Nanobody design against a bacterial ester cyclase

Target, a bacterial ester cyclase: MTPEQAKELIRHIMEDGFNQQDISVVEASFTEDYVRHGYGGPSANSLAEHIKSLKNYHSALTEARFEIQQMVSDGESVAVRYILRGVHTGTFMGVEPSGNEIERHAVAIFTIRNNKVVEGHIVSDSGGLLEQLQNK

Starting nanobody, numbered sequentially along the chain: EVQLVESGGGLVQPGGSLTLSCAASGFTFSKYDMAWYRQAPGKKRELVAYISDYGDTDYMKSVKGRFTISRDNAKNSVYLQMNSLRAEDTAVYYCAALDGDFEPKYWGQGTLVTVSS

Predicted complex (target, then binder):
Amino acid sequence: MTPEQAKELIRHIMEDGFNQQDISVVEASFTEDYVRHGYGGPSANSLAEHIKSLKNYHSALTEARFEIQQMVSDGESVAVRYILRGVHTGTFMGVEPSGNEIERHAVAIFTIRNNKVVEGHIVSDSGGLLEQLQNK
Amino acid sequence: EVQLVESGGGLVQPGGSLTLSCAASGFTFSKYDMAWYRQAPGKKRELVAYISDYGDTDYMKSVKGRFTISRDNAKNSVYLQMNSLRAEDTAVYYCAALDGDFEPKYWGQGTLVTVSS
Repeated sequence: MTPEQAKELIRHIMEDGFNQQDISVVEASFTEDYVRHGYGGPSANSLAEHIKSLKNYHSALTEARFEIQQMVSDGESVAVRYILRGVHTGTFMGVEPSGNEIERHAVAIFTIRNNKVVEGHIVSDSGGLLEQLQNK
Repeated sequence: EVQLVESGGGLVQPGGSLTLSCAASGFTFSKYDMAWYRQAPGKKRELVAYISDYGDTDYMKSVKGRFTISRDNAKNSVYLQMNSLRAEDTAVYYCAALDGDFEPKYWGQGTLVTVSS
């Protein structure tokens, strides 16, 4: 892929697959043995776990969205800086809904092989998340 | 079968210290994030402290600087060192294992901590 094609794939995944909850986009764009490495946040060891995690974000956070801030690519990898936003209206991390707005900054690096995402490394700002979920 | 077994609770005076332990079995402990929750009678459950499988930690505001979460993957155990205990720390404390969607998958039965004069 060119760097621009790789960025367009990731934009399609995040906007249509993640934010609009089109699971068919996610199923078509990730390998079945996809691995997500979470640093300061959750990890996943399969596409099935990745999909479950996405569904959980949407069930716990009203208007949940992954807002792209910046992308950089060499055509084989895409680095994305994004903000996860939503309103804490369902149980999240075992915490009852607070009604608080959640804002979580993250950087992800996706590895692309044969036009599919095979691996992801996510660094999330874990500082203050427990306070965001539980602050009144 | 999966088990999380908390221990180390008890009665302690204000300003005292306790160490809670949670022994895990029946799953690959080193791949799970771990957390301590607490619940006092008539109160909502609180997420007290979190530790990732990598060792990254976070704490609720009221315990930061007083409590320390740690893990020993060789012993399949997670710990909560509680210092400078206050009456408001009185609760049942639960150990939990968090899966790939950052949600509690396995829970312990709890251990009671009572902080009283």

All structures and outcomes here are computed, not measured, with each effect inferred by comparing predicted interfaces.

Round 1. Honestly, the D58Y/D99E mutant looks like a step backward in predicted binding. In the binder's CDR2, D58 rests against target L130, whereas tyrosine lies against target G40 and G127 and hydrogen-bonds to the G40 backbone. In CDR3, D99 only grazes target P42, and the longer glutamate forms a salt bridge with target K52. Meanwhile, binder framework residues K44 and L47 lose target E96 and V95, respectively. Neither change can be blamed separately, and the starting sequence remains the working design.

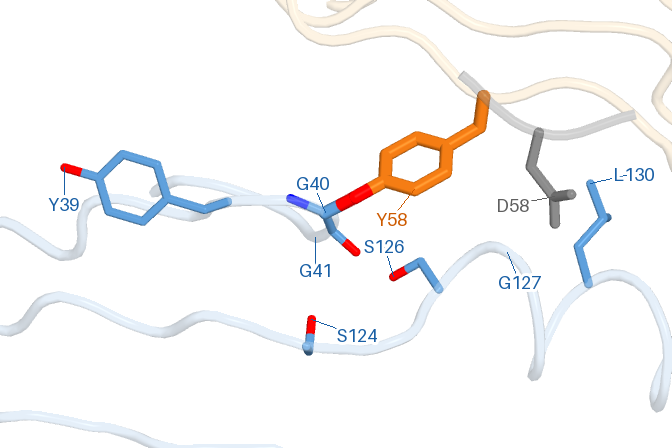
D58Y near target G40, G127 and L130, with the old side chain gray, the new one orange and target residues blue. Each close-up shows one of several predicted models, with close polar atoms joined by dashes; some don't hold up in repeat predictions, and the text doesn't count them.

Round 2. D99Q with F102M vs. the working design: weaker, by prediction. Glutamine finds no stable partner. In CDR3, methionine keeps the phenylalanine's contacts with target G41 and M93 but gives up P42 and L129, and binder K44 leaves target E96. The slimmer side chain may cover this patch less well, though the paired changes leave the cause open. Both are dropped.

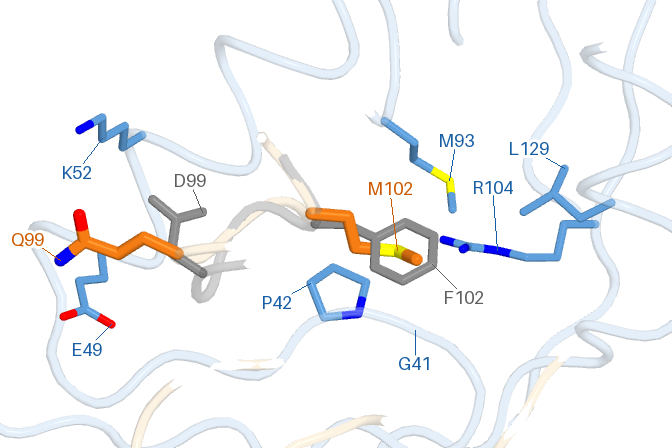
F102M and D99Q with target G41, P42, K52, M93 and L129.

Round 3. Introducing D58T into the binder lowers its predicted affinity for the target. Threonine sits against target G127 instead of L130, and binder L47 loses its contact with target V95 and its backbone hydrogen bond to target Q134. The aspartate may help seat the neighboring framework, and it stays.

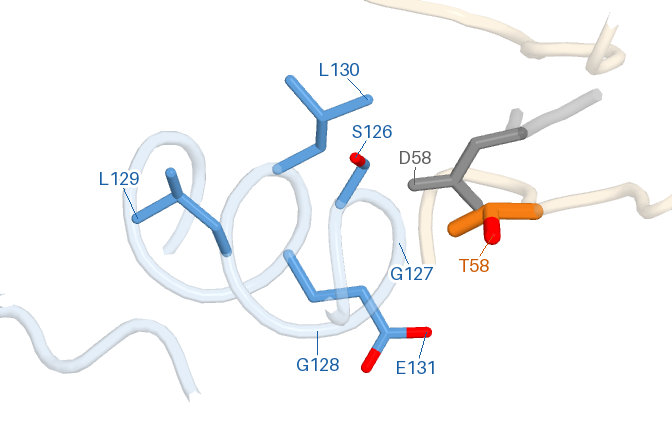
D58T beside the target stretch from S126 to E131.

Round 4. Modelled binding by the D99V variant trails that of the working design. Aspartate only brushes target P42, and the hydrophobic valine makes no lasting contact. The contacts do not explain the decline, and D99 is retained.

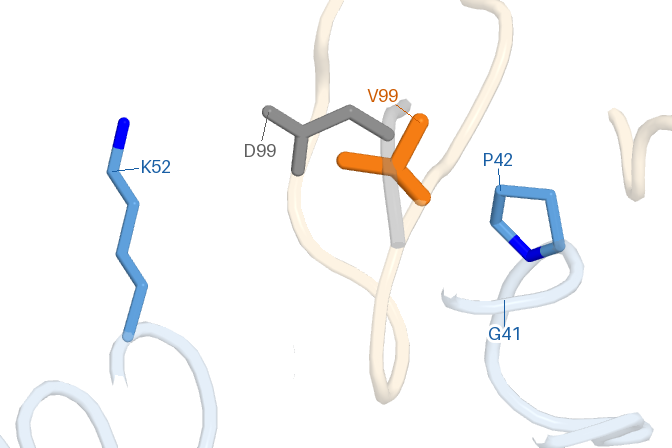
D99V with target G41, P42 and K52.

Round 5. D58M appears to impair predicted binding to the target. Methionine keeps target L130 and adds M93, S126 and G127, but binder L47 loses target V95 and binder P104 loses target M93. Broader local packing may not make up for removing the small, charged carboxylate, a reading that also fits threonine and tyrosine. The change is discarded.

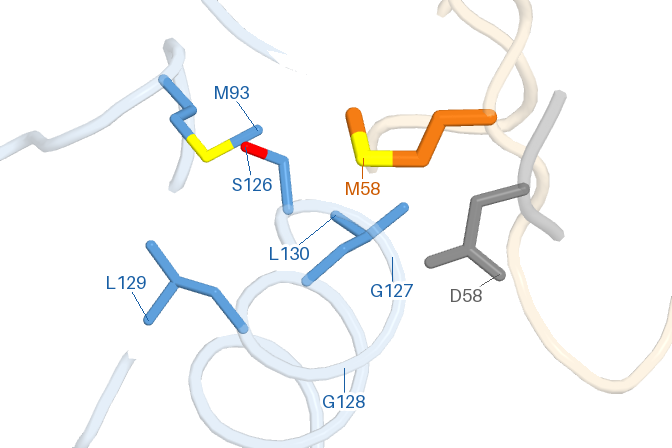
D58M among target M93, S126, G127 and L130.

Round 6. The F102P mutant looks like an improvement in computed binding. Phenylalanine lies across target G41, P42, M93 and L129. Proline instead meets target N56 and F92, and its backbone hydrogen-bonds with that of target M93 and G94. Binder D33 gains target G40 and binder D58 gains target G127, while binder E103 loses its bond to the target M93 backbone. Proline's constrained ring may favor a CDR3 shape that fits this target loop. F102P enters the working design.

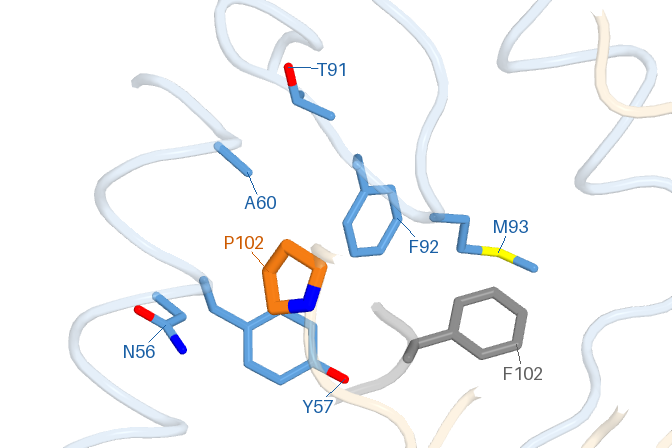
F102P near target N56, F92 and M93, with the old binder laid onto the new pose.

Round 7. G100R vs. the working design: weaker predicted binding. The backbone of this CDR3 glycine hydrogen-bonds to target Y57. Arginine trades that bond for contact with target P42, and binder D33 loses target G40. Glycine may allow a loop shape that a large side chain disfavors, and it is kept.

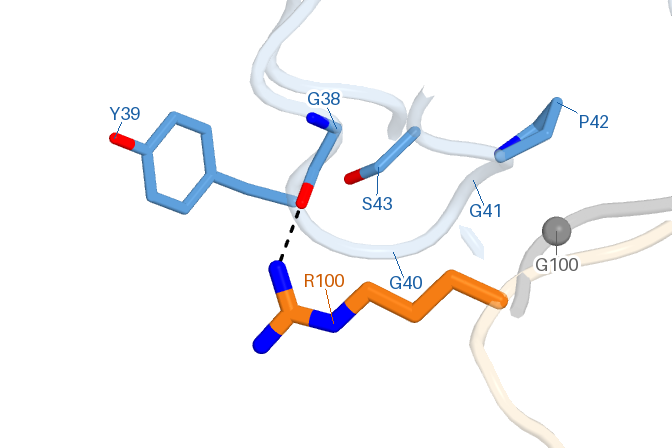
G100R alongside target G38 through S43.

Round 8. Introducing Y54R into CDR2 sharply lowers the binder's expected affinity. Tyrosine lies against target Y39 and hydrogen-bonds to the target S124 backbone. Arginine bonds instead to target S43 and the G38 backbone. The binder shifts on the target, separating its D33 from target G40 and its Y50 from target S126. The new polar contacts seem a poor substitute for an aromatic anchor, and Y54 stays.

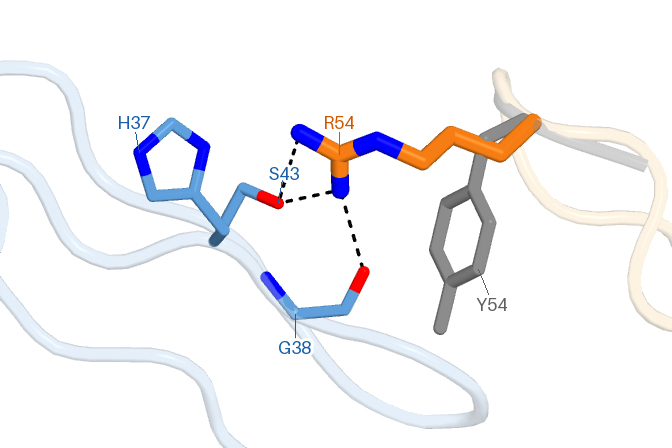
Y54R near target H37, G38 and S43, with the old binder superimposed on the new pose.

Round 9. Predicted binding by the D101Y variant surpasses that of the working design. This CDR3 aspartate hydrogen-bonds to target S53. Tyrosine nestles among target P42, Y57, F92 and M93, hydrogen-bonds to target R104, and bonds through its backbone to target N56. CDR2 gains too: Y54 reaches target V123, D56 bonds to the target S126 backbone, and D58 touches that same serine. A ring with a polar tip plausibly suits this largely hydrophobic patch bordered by arginine. D101Y is carried forward with F102P.

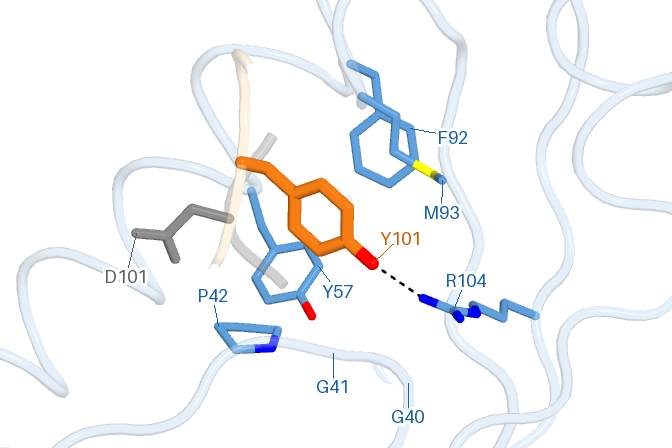
D101Y among target P42, Y57, F92, M93 and R104.

Round 10. T57P appears to impair modelled binding severely. This CDR2 threonine only skims target S126, and proline has no consistent partner. The larger differences lie in the binder framework: R45 loses its bond to the target G94 backbone, and L47 loses target M93 and its bond to Q134, while binder M60 and K61 pick up target Q134. Proline lacks a backbone NH and may distort the strand that helps position this face. T57 remains.

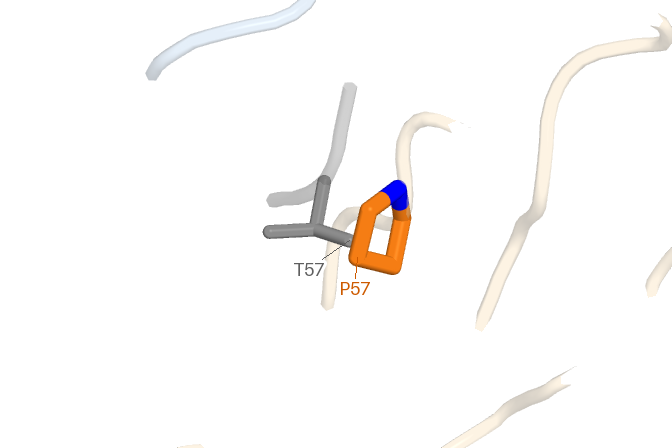
T57P, with no target residue near enough to be drawn.

Round 11. Honestly, the Y54Q/Y101N mutant looks like a step backward in the prediction. Binder Y54 contacts target Y39, G40 and V123 and bonds to the S124 backbone, whereas glutamine scarcely reaches Y39. Asparagine at 101 replaces the tyrosine's packing with hydrogen bonds to target R36, S53 and the S43 backbone. Binder D53 and D56 lose their bonds to the backbones of target G40 and S126, respectively. Losing either ring could account for the result, and neither change is kept.

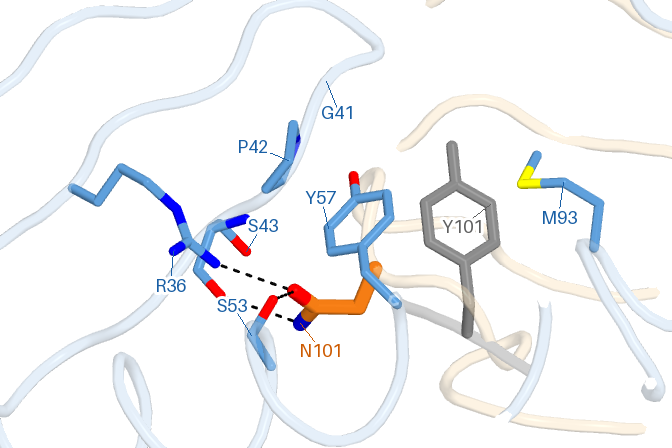
Y101N with target R36, P42, S43, S53 and M93.

Round 12. G100R, now alongside Y101, vs. the working design: weaker in the model. Here glycine only grazes target P42, while arginine contacts target S43 and forms a salt bridge with E49. Neighboring CDR3 residues gain contacts, but binder D33 loses target G40, binder D53 loses its bond to that glycine, and binder Y50 loses target S126. Accommodating arginine in CDR3 may cost the fit of the other loops. G100 stays.

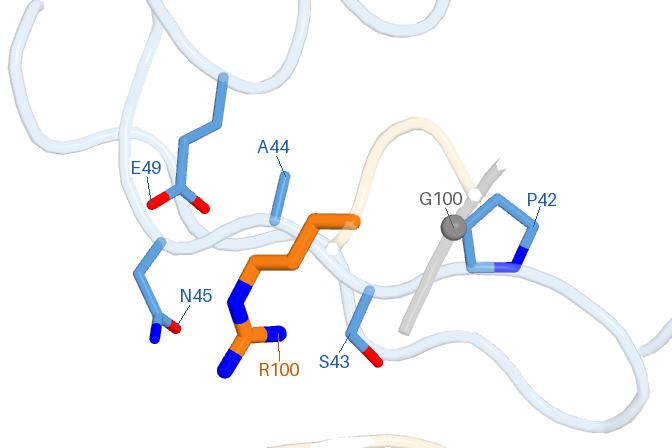
G100R near target P42, S43 and E49.

Round 13. Introducing D56T into CDR2 lowers computed affinity. The aspartate sits close to the like charge of target D125, but it also hydrogen-bonds to the side chain and backbone of target S126. Threonine removes the repulsion and holds on to nothing. The bonds are apparently worth more than the electrostatic relief, and D56 is retained.

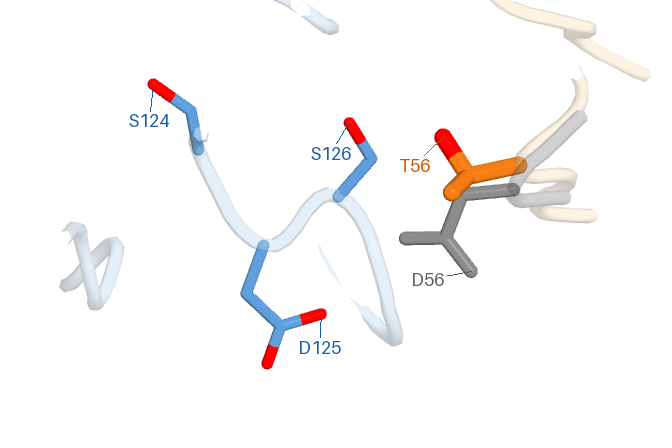
D56T beside target S124, D125 and S126.

Round 14. Predicted binding by the Y54R variant, this time with Y101 present, falls far behind that of the working design. Arginine still contacts target Y39 and bonds to the G38 backbone, but gives up target G40, V123 and the S124 bond. Binder D33, Y50 and D53 also lose contacts, although binder Y101 gains target S53 and binder P102 gains target F92. Simply reaching Y39 seems insufficient, and the change is dropped.

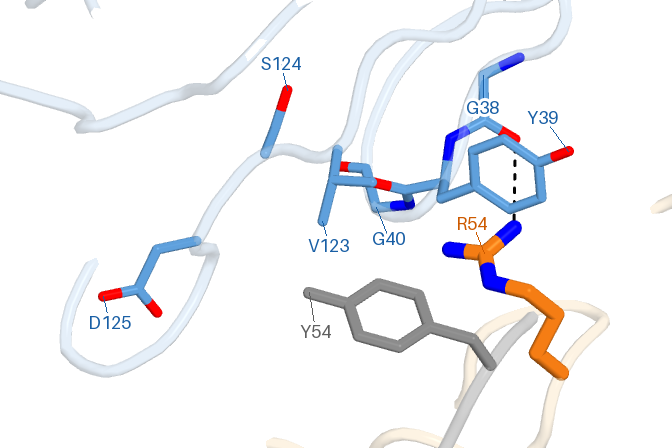
Y54R with target G38, Y39, G40, V123 and S124.

Round 15. E103H appears to impair predicted binding. This CDR3 glutamate rests against target T91, whereas histidine makes only glancing contact with target T91, M93 and G94. Binder P102 also loses T91. The shorter, mostly neutral ring may hold CDR3 less snugly against this loop. E103 stays.

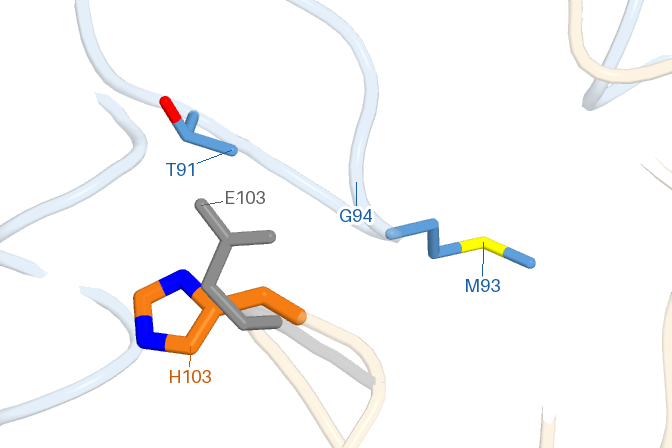
E103H next to target T91, M93 and G94.

Round 16. The Y54K/Y59W mutant looks like a large step backward in predicted binding. Beforehand, binder Y54 engages target Y39, G40, V123 and S124, while Y59, also in CDR2, lightly touches target L130 and E131. The variant cannot be placed reliably on the target, so its contacts are unknown. Losing Y54 is a plausible cause given the arginine results, but the bulkier tryptophan may contribute. Both changes are discarded.

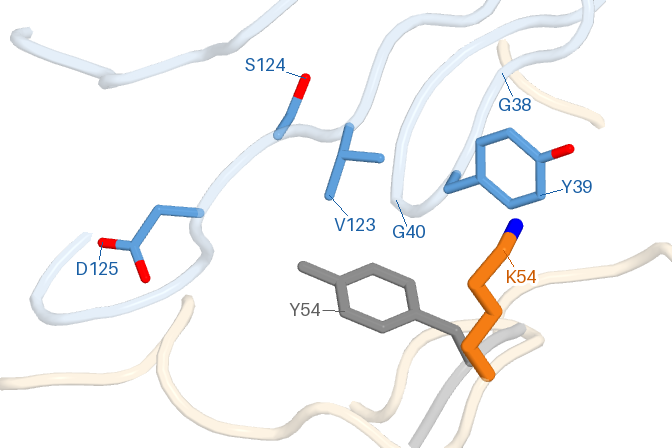
Y54K near target Y39, G40, V123 and S124, with the variant laid onto the earlier design's pose.

Round 17. Y54V vs. the working design: much weaker, as modelled. Valine touches target Y39 but misses G40 and V123 and has no hydroxyl to bond with S124. Binder D33 loses target G40, and binder D56 moves away from target D125 and loses its bond to the S126 backbone. Hydrophobicity alone seems unable to replace tyrosine's reach and polar tip. Y54 is kept.

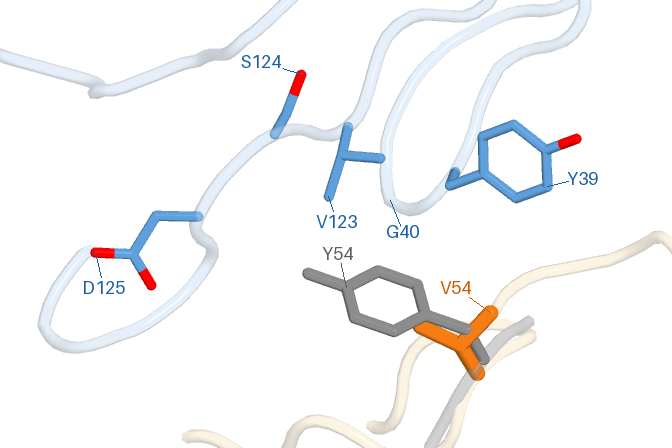
Y54V with target Y39, G40, V123 and S124.

Round 18. Introducing Y59F and P102F together raises the binder's predicted affinity. Position 59 still only brushes target L130 and E131. The restored F102 exchanges proline's contacts with target N56 and T91, and its backbone bonds, for packing against target G40, G41, P42 and M93. Binder K64 gains a salt bridge with target E131, binder G100 pairs backbones with target S43, and binder Y101 meets target E49, while binder D33, Y50 and D53 lose contacts. The preference at 102 may depend on having tyrosine at 101, but neither change is isolated here. Both are kept.

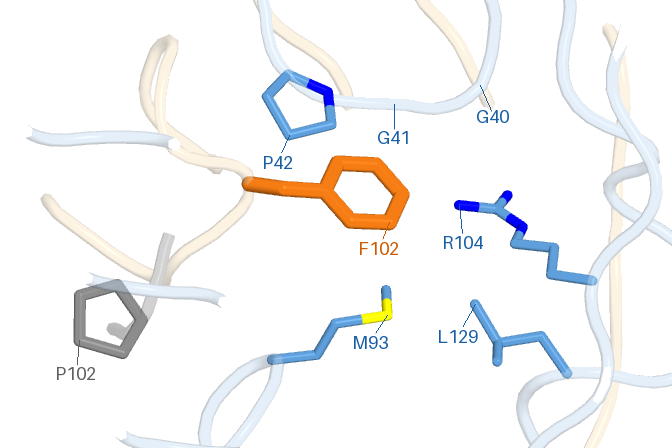
P102F near target G40, G41, P42 and M93, with the old binder laid onto the new pose.

The best design overall differs from the start by Y59F and D101Y, and is predicted to bind far better, with a confidently modelled interface: EVQLVESGGGLVQPGGSLTLSCAASGFTFSKYDMAWYRQAPGKKRELVAYISDYGDTDFMKSVKGRFTISRDNAKNSVYLQMNSLRAEDTAVYYCAALDGYFEPKYWGQGTLVTVSS

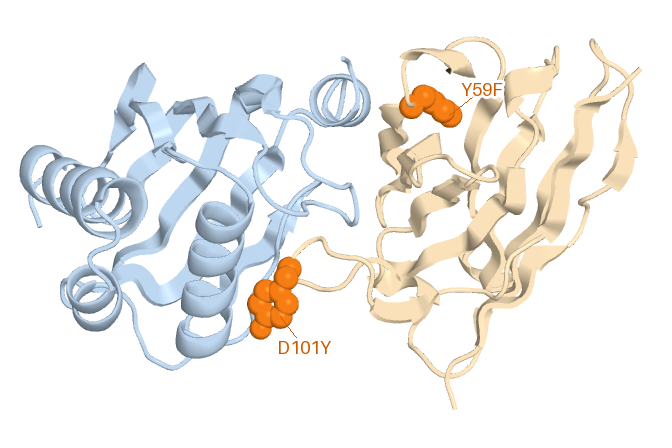
The whole final complex, with the target pale blue, the binder pale orange and the side chains of Y59F and D101Y as orange spheres.

The predictions favor a binder that surrounds target M93 and L130 with hydrophobic side chains and hydrogen-bonds to the nearby backbone. In the best design, binder L47 and Y50 cover both residues, F102 and P104 press on M93, and binder Y37 and E103 bond to its backbone. Aspartate is favored at binder 56, which bonds to target S126, and at 58, which bonds to the backbone of target G128, L129 and L130. A helix begins there, a natural site for a carboxylate, which may explain why threonine and methionine fare worse at 58. Binder K64 adds a positive charge opposite target E131.

The predictions also favor tyrosine at binder 54, against target Y39, and at 101, which ends up along the target helix at E49, K52 and S53. Position 102 accepts phenylalanine or proline, apparently depending on context, while D99, G100 and E103 do better than the replacements tried.

The changes to avoid most are replacing Y54 and putting proline at 57, followed by arginine at 100 and removing the aspartate at 56 or 58. A new salt bridge or wider packing at one position can accompany weaker predicted binding when contacts elsewhere are lost.